# Substitutions in a minibinder against a cupin domain

The target was a cupin type-2 domain-containing protein, possibly a single domain of it. Its site combined a largely hydrophobic strand surface with loops bearing prolines and lysines.

Target sequence: MTELLSTQRTYDAESLVRFSNEKAIVTEIAITPHSSIAVWGVRPGQQVPAHTHPDGQDTWIMVRGELTYYLGDGQKKVISAGQIDVAEPLQVHGAINEGTEDAVFLSIYSAPTLKVIPATP

Starting binder, 63 residues: PNYEEIAEFFEGDEEGLDLLEQAWEAYQEGDKETAKKILSELLAQNLSMSQQSEVMNFFAEGQ

The two are predicted to dock like this:
Amino acid sequence: MTELLSTQRTYDAESLVRFSNEKAIVTEIAITPHSSIAVWGVRPGQQVPAHTHPDGQDTWIMVRGELTYYLGDGQKKVISAGQIDVAEPLQVHGAINEGTEDAVFLSIYSAPTLKVIPATP
Amino acid sequence: PNYEEIAEFFEGDEEGLDLLEQAWEAYQEGDKETAKKILSELLAQNLSMSQQSEVMNFFAEGQ
């Protein structure tokens, strides 16, 4: 095997997450031939706009706080720490922080790169 | 970010800049369905995940 492969296998999402007062921030953690893993920092009032992915599954794992999650067709659900949402290809997902505390979630996409199609919540 | 900051993501990408202009014009005209179709093509340009997020927020919030 070559030195091109990283030996790091464990990560601390709370140490890696970053926030902005202007917008939700995504920080890439790891990209493999099979997946793309990132952590999102979402302050009150910020959102990840509704979208779909045509060719991969996007798994969101809440680490801290709460988000109002878009399910499509006007459906929404509050997702909090410990809960997991799985968006199959072409399923609408996105979220907004309607609370008063910072929110942190992980995203795992089932491919190394993302195709993104904007959607209506 | 404003329009000019978004346009910097496409520096040297003539197709991307053209798509950005088309999406923005459609959005300003209130043709949201057309804007979303063009935005989908725009997001397929060589953008990082962070840049994709910024573009989506720009069009979702208006300005």
């Amino acid at each position: 095997m070559t030195e091109l492969l990283s030996t790091q296998r464990t990560y601390d999402a709370e140490s890696l997450v970053r926030f902005s007062n202007e917008k939700a921030i995504v920080t890439e953690i790891a990209i493999t031939p099979h997946s793309s893993i990132a952590v999102w920092g979402v302050r009150p009032g910020q959102q990840v706009p509704a979208h779909t992915h045509p060719d991969g599954q996007d798994t969101w794992i809440m680490v801290r706080g709460e988000l109002t999650y878009y399910l499509g067709d006007g459906q929404k659900k509050v997702i909090s720490a410990g809960q997991i949402d799985v968006a199959e290809p072409l399923q609408v997902h996105g979220a907004i922080n309607e609370g008063t505390e910072d929110a942190v979630f992980l995203s795992i996409y089932s491919a190394p790169t993302l195709k993104v199609i904007p959607a209506t919540p | 970010p404003n329009y000019e900051e978004i346009a910097e993501f496409f520096e040297g990408d003539e197709e991307g800049l053209d798509l950005l202009e088309q999406a923005w014009e459609a959005y300003q005209e209130g043709d949201k369905e057309t804007a979303k179709k063009i935005l989908s093509e725009l997001l397929a340009q060589n953008l990082s995940m962070s840049q994709q997020s910024e573009v989506m927020n720009f069009f979702a919030e208006g300005q």

The binder initially laid helix 4 across the strands and neighbouring loops, with helix 3 against target V116, I117 and P118. All structures and binding effects described here were computed, not measured.

## Round 1: S40T and E54Q

When S40T and E54Q were applied, predicted binding stayed flat. Binder T40 still rested on target I117, and Q54 on target K23, suggesting that the charge at 54 was dispensable. The start remained the working design.

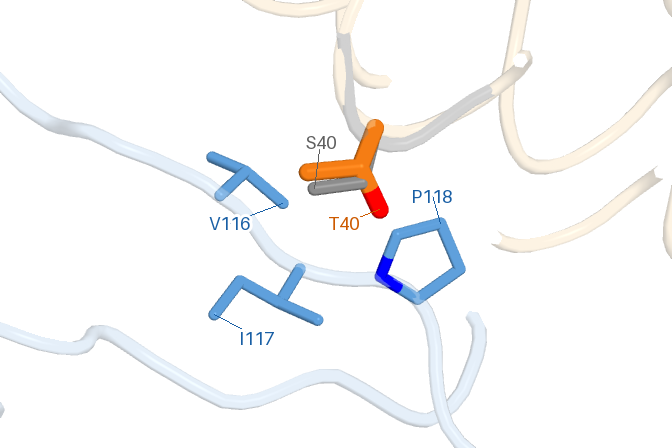
S40T beside target V116, I117 and P118, with the old side chain gray, the new one orange and target residues blue. Here and below, any dashes link polar atoms that lie close in one sampled model; the text follows the consensus of the predictions, so the two can differ.

## Round 2: L43N and Q52H

Against the working design, L43N and Q52H lowered predicted affinity. Binder L43 had contacted target V116 and P118, while Q52 hydrogen-bonded to the backbone of target L114. The discarded variant could not be placed reliably, perhaps having lost hydrophobic packing or that bond.

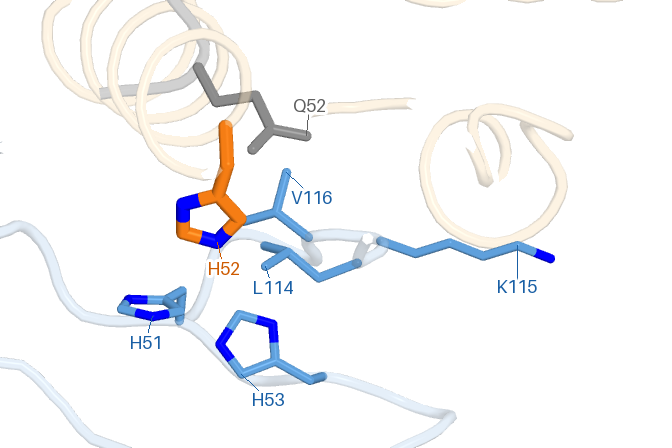
Q52H near target H51, L114 and V116.

## Round 3: S40D and M56L

The modelled effect of S40D and M56L was to weaken binding, and both were dropped. No dependable pose emerged. A charge beside target I117 may have been unfavorable, or branched leucine may have fitted target P49, H51 and V116 less well than flexible methionine.

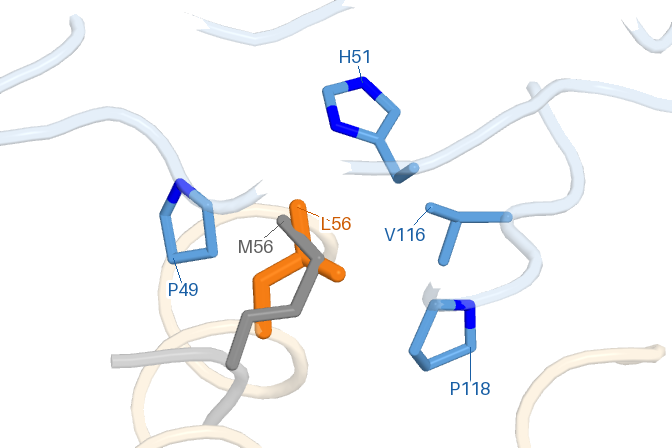
M56L among target P49, H51, V116 and P118.

## Round 4: L43M and A60I

The L43M and A60I variant showed a computed loss in affinity and was set aside. Its placement was uncertain. Both positions stayed hydrophobic, which pointed to shape: isoleucine may have crowded target P49, or methionine matched target V116 and P118 poorly.

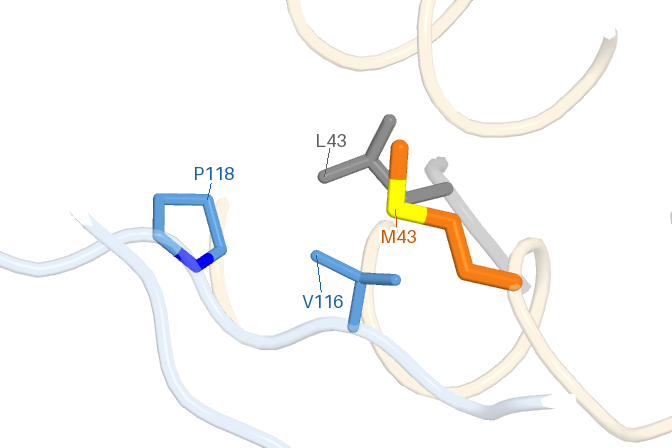
L43M beside target V116 and P118.

## Round 5: L43I and S53V

L43I and S53V were predicted to leave the binder less able to bind, and neither was kept. Binder S53 had lain against target W40, and L43 against target V116 and P118. No clear pose resulted, but both replacements branch near the backbone, which may have strained their helices.

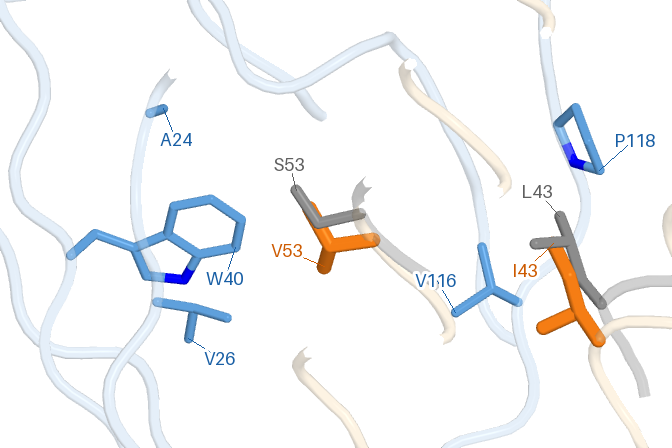
S53V and L43I with target V26, W40, V116 and P118.

## Round 6: M56W and E61N

With M56W and E61N in place, predicted binding went down, and the pair was rejected. The complex was poorly defined. Binder E61 had made no lasting contact, so the likelier cause was tryptophan's bulk among target P49, H51 and V116.

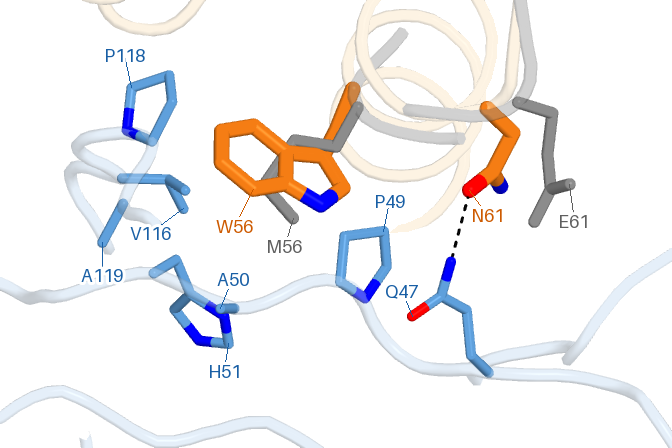
M56W and E61N near target Q47, P49, H51 and V116.

## Round 7: M49Y and E61L

Relative to the working design, M49Y and E61L reduced computed affinity and were dropped. Binder M49 had nestled among target V26, A38 and L114, where a rigid ring may not have fitted. Without a trustworthy pose, a cost from leucine at 61 remained equally open.

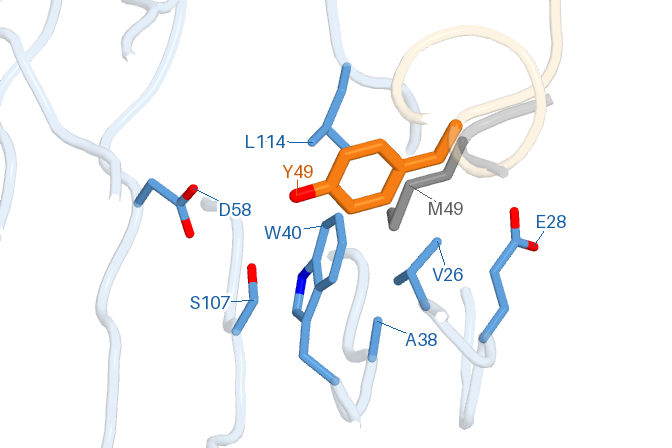
M49Y among target V26, E28, A38, W40 and L114.

## Round 8: K36Y and L39Y

The expected effect of K36Y and L39Y was weaker binding, so neither was retained. Binder L39 had leaned on target P118, while K36 grazed target P118 through T120. Two tyrosines may have overfilled this space, though the variant's position was unresolved.

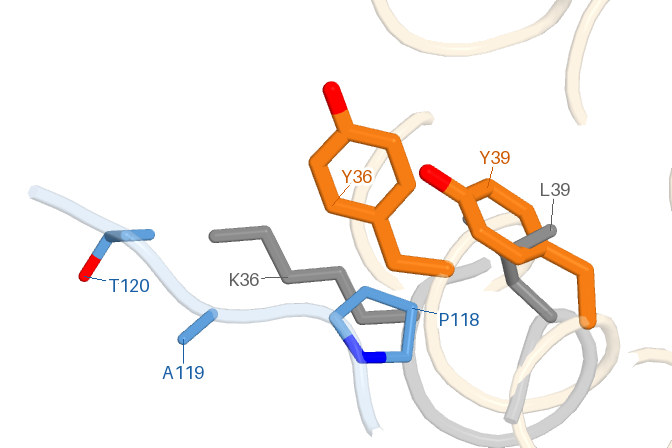
K36Y and L39Y beside target P118, A119 and T120.

## Round 9: K37E and Q45H

The K37E and Q45H variant showed essentially no change in predicted affinity. Neither binder position engaged the target steadily before or after, which probably explained why even a charge reversal was tolerated. The working design stood.

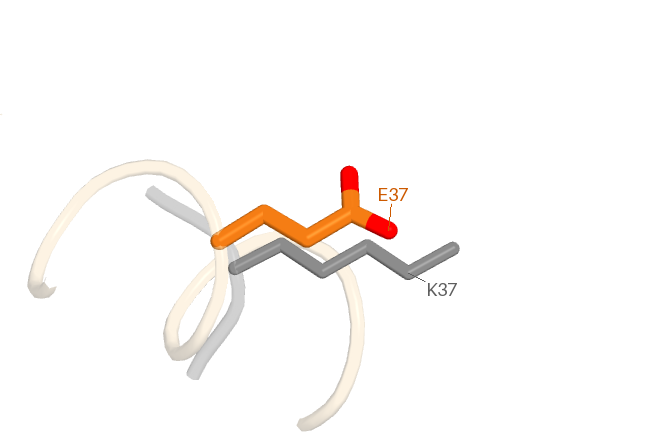
K37E, with no target residue close enough to draw.

## Round 10: L39I and N57K

L39I and N57K were modelled as leaving the binder less able to bind, and were discarded. The packing of binder L39 on target P118, and of N57 on target P49, gave way to an uncertain pose. The new lysine may have been repelled by nearby target K23.

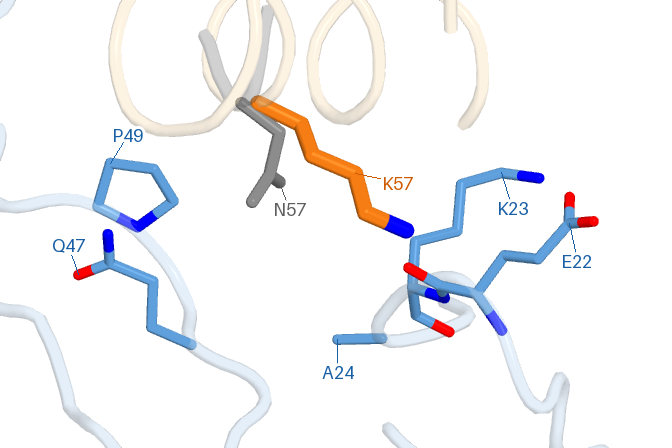
N57K, laid onto the earlier design's pose, near target K23, Q47 and P49.

## Round 11: Q52V and E54D

When Q52V and E54D were introduced, predicted binding held level. Binder position 52 traded its hydrogen bond to the target L114 backbone for packing on target V116, while D54 added a salt bridge with target K23. These changes may have cancelled, and neither substitution was adopted.

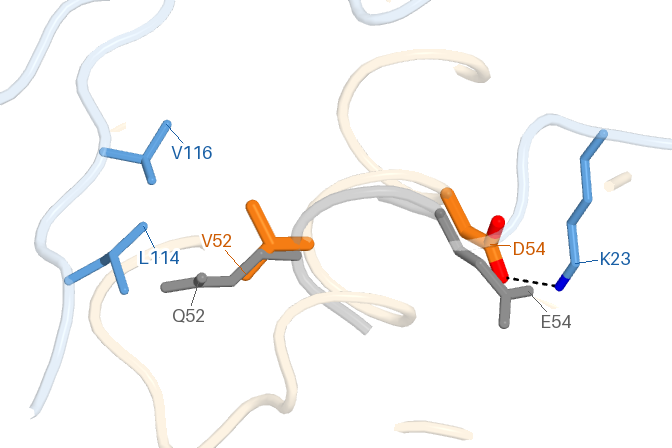
E54D and Q52V with target K23, L114 and V116.

## Round 12: K36S and A60S

K36S and A60S kept computed affinity near that of the working design, which stayed unchanged. Binder S36 still brushed target P118, and S60 preserved contact with target P49, plausibly because serine is small. Binder M56 lost contact with target H51 without evident cost.

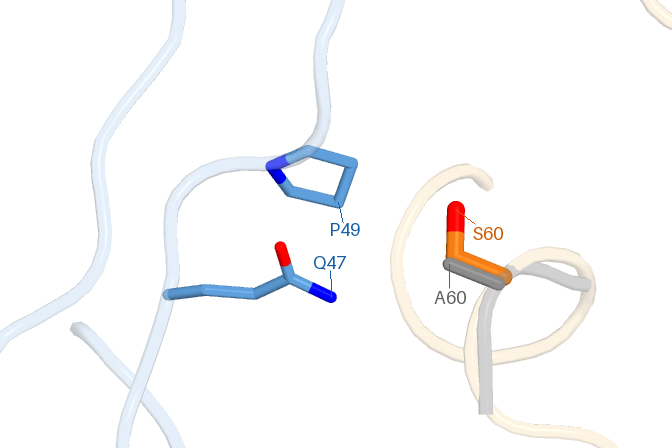
A60S beside target Q47 and P49.

## Round 13: Q52L and A60Y

The predicted effect of Q52L and A60Y was to weaken binding, and both were dropped. No reliable pose was found. Because Q52V had given up the same hydrogen bond without net loss, suspicion fell more on tyrosine crowding target P49.

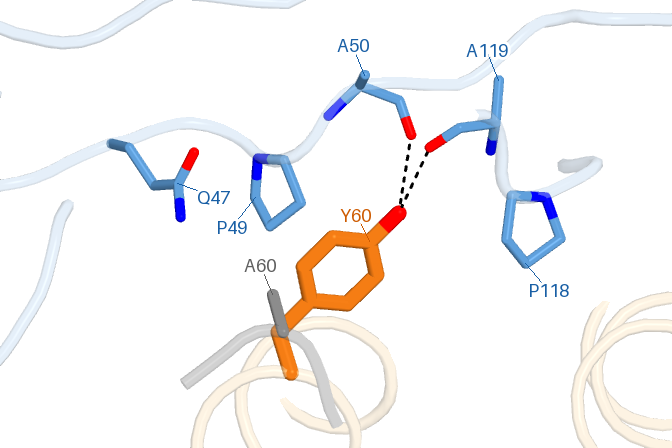
A60Y near target Q47, P49, A50 and P118.

## Round 14: N46D and N57D

The N46D and N57D variant showed a gain in predicted affinity and became the working design. Binder D46, in a loop, made no steady contact. Position 57 went from packing on target P49 to skimming target K23, A24, Q47 and P49, and binder M56 lost target H51. These contacts did not explain the gain, though attraction to target lysines may have contributed.

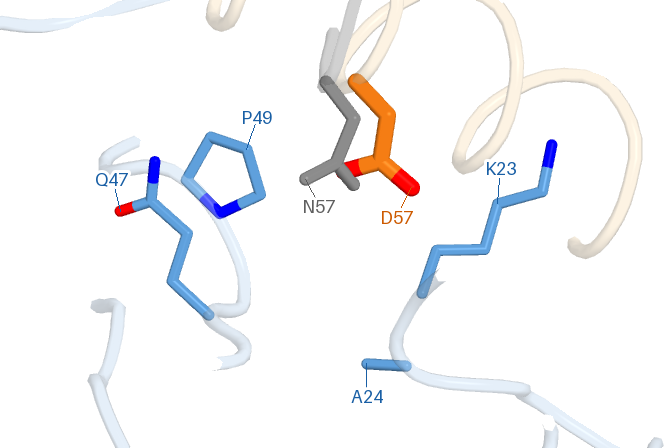
N57D near target K23, A24, Q47 and P49.

## Round 15: L43V and D57E

L43V and D57E were predicted to leave the new working design far less able to bind, and were rejected. The variant had no convincing placement. Valine may have fallen short of target V116 and P118, or glutamate, despite keeping the charge, may have been too long.

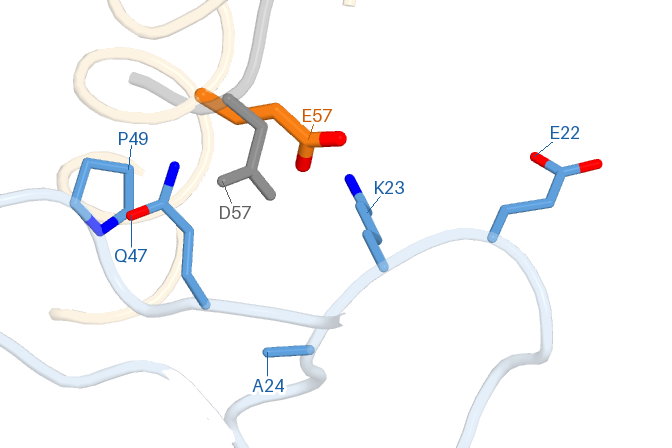
D57E near target E22, K23, Q47 and P49.

## Round 16: Q45L and G62L

When Q45L and G62L were applied, predicted binding rose sharply, and both were carried forward. Binder loop position 45, previously unengaged, formed a backbone hydrogen bond to target K115, as did binder A44. Binder M49 exchanged target L114 for Y109, and Q52 gained target V116, while binder L39 lost target P118 and L43 lost target V116.

The interface thus appeared to have resettled around the loop. Position 62 still made no steady contact, although replacing glycine may have stabilized helix 4. Neither substitution could be credited alone.

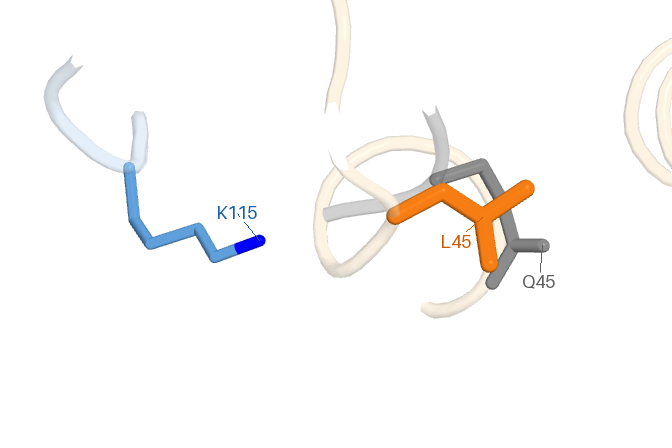
Q45L beside target K115.

## The resulting design

The best design carried Q45L, N46D, N57D and G62L and was predicted to bind far better than the start. Its confidently modelled interface included salt bridges from binder D46 to target K115 and from binder E54 to target K23.

Final sequence: PNYEEIAEFFEGDEEGLDLLEQAWEAYQEGDKETAKKILSELLALDLSMSQQSEVMDFFAELQ

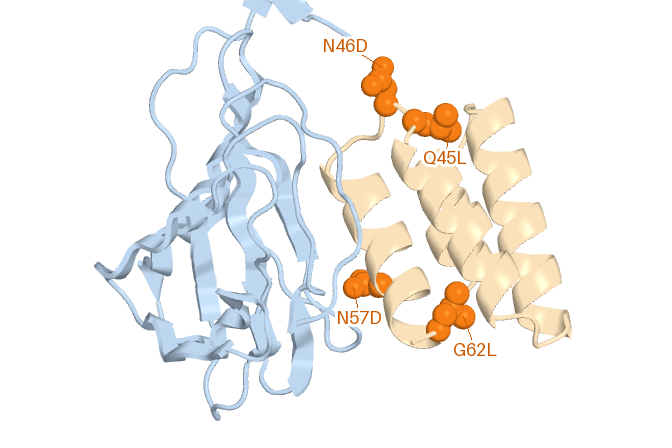
The final complex, with the target pale blue, the binder pale orange and side chains differing from the start as orange spheres.

## What the predictions favored

Substitutions always came in pairs, so preferences at single positions remained inferences. The predictions favored flexible methionines on helix 4, with binder M49 against target V26, E28, A38 and Y109, and binder M56 against target P49, V116 and P118. Binder L43 and F59 covered target P118, and a small residue at 60, alanine or serine, suited target P49.

Around this core, they favored a binder backbone at 44 and 45 able to hydrogen-bond to target K115, leucines at 45 and 62, and aspartates at 46 and 57. Binder Q52 bonded to target Y109 and the L114 backbone, although valine had been tolerated alongside E54D. Position 54 accepted glutamate, aspartate or glutamine.

The predictions argued against replacing binder L39, L43, M49 or M56, even conservatively where that was tried, and against valine at 53, lysine or glutamate at 57, and bulk at 60.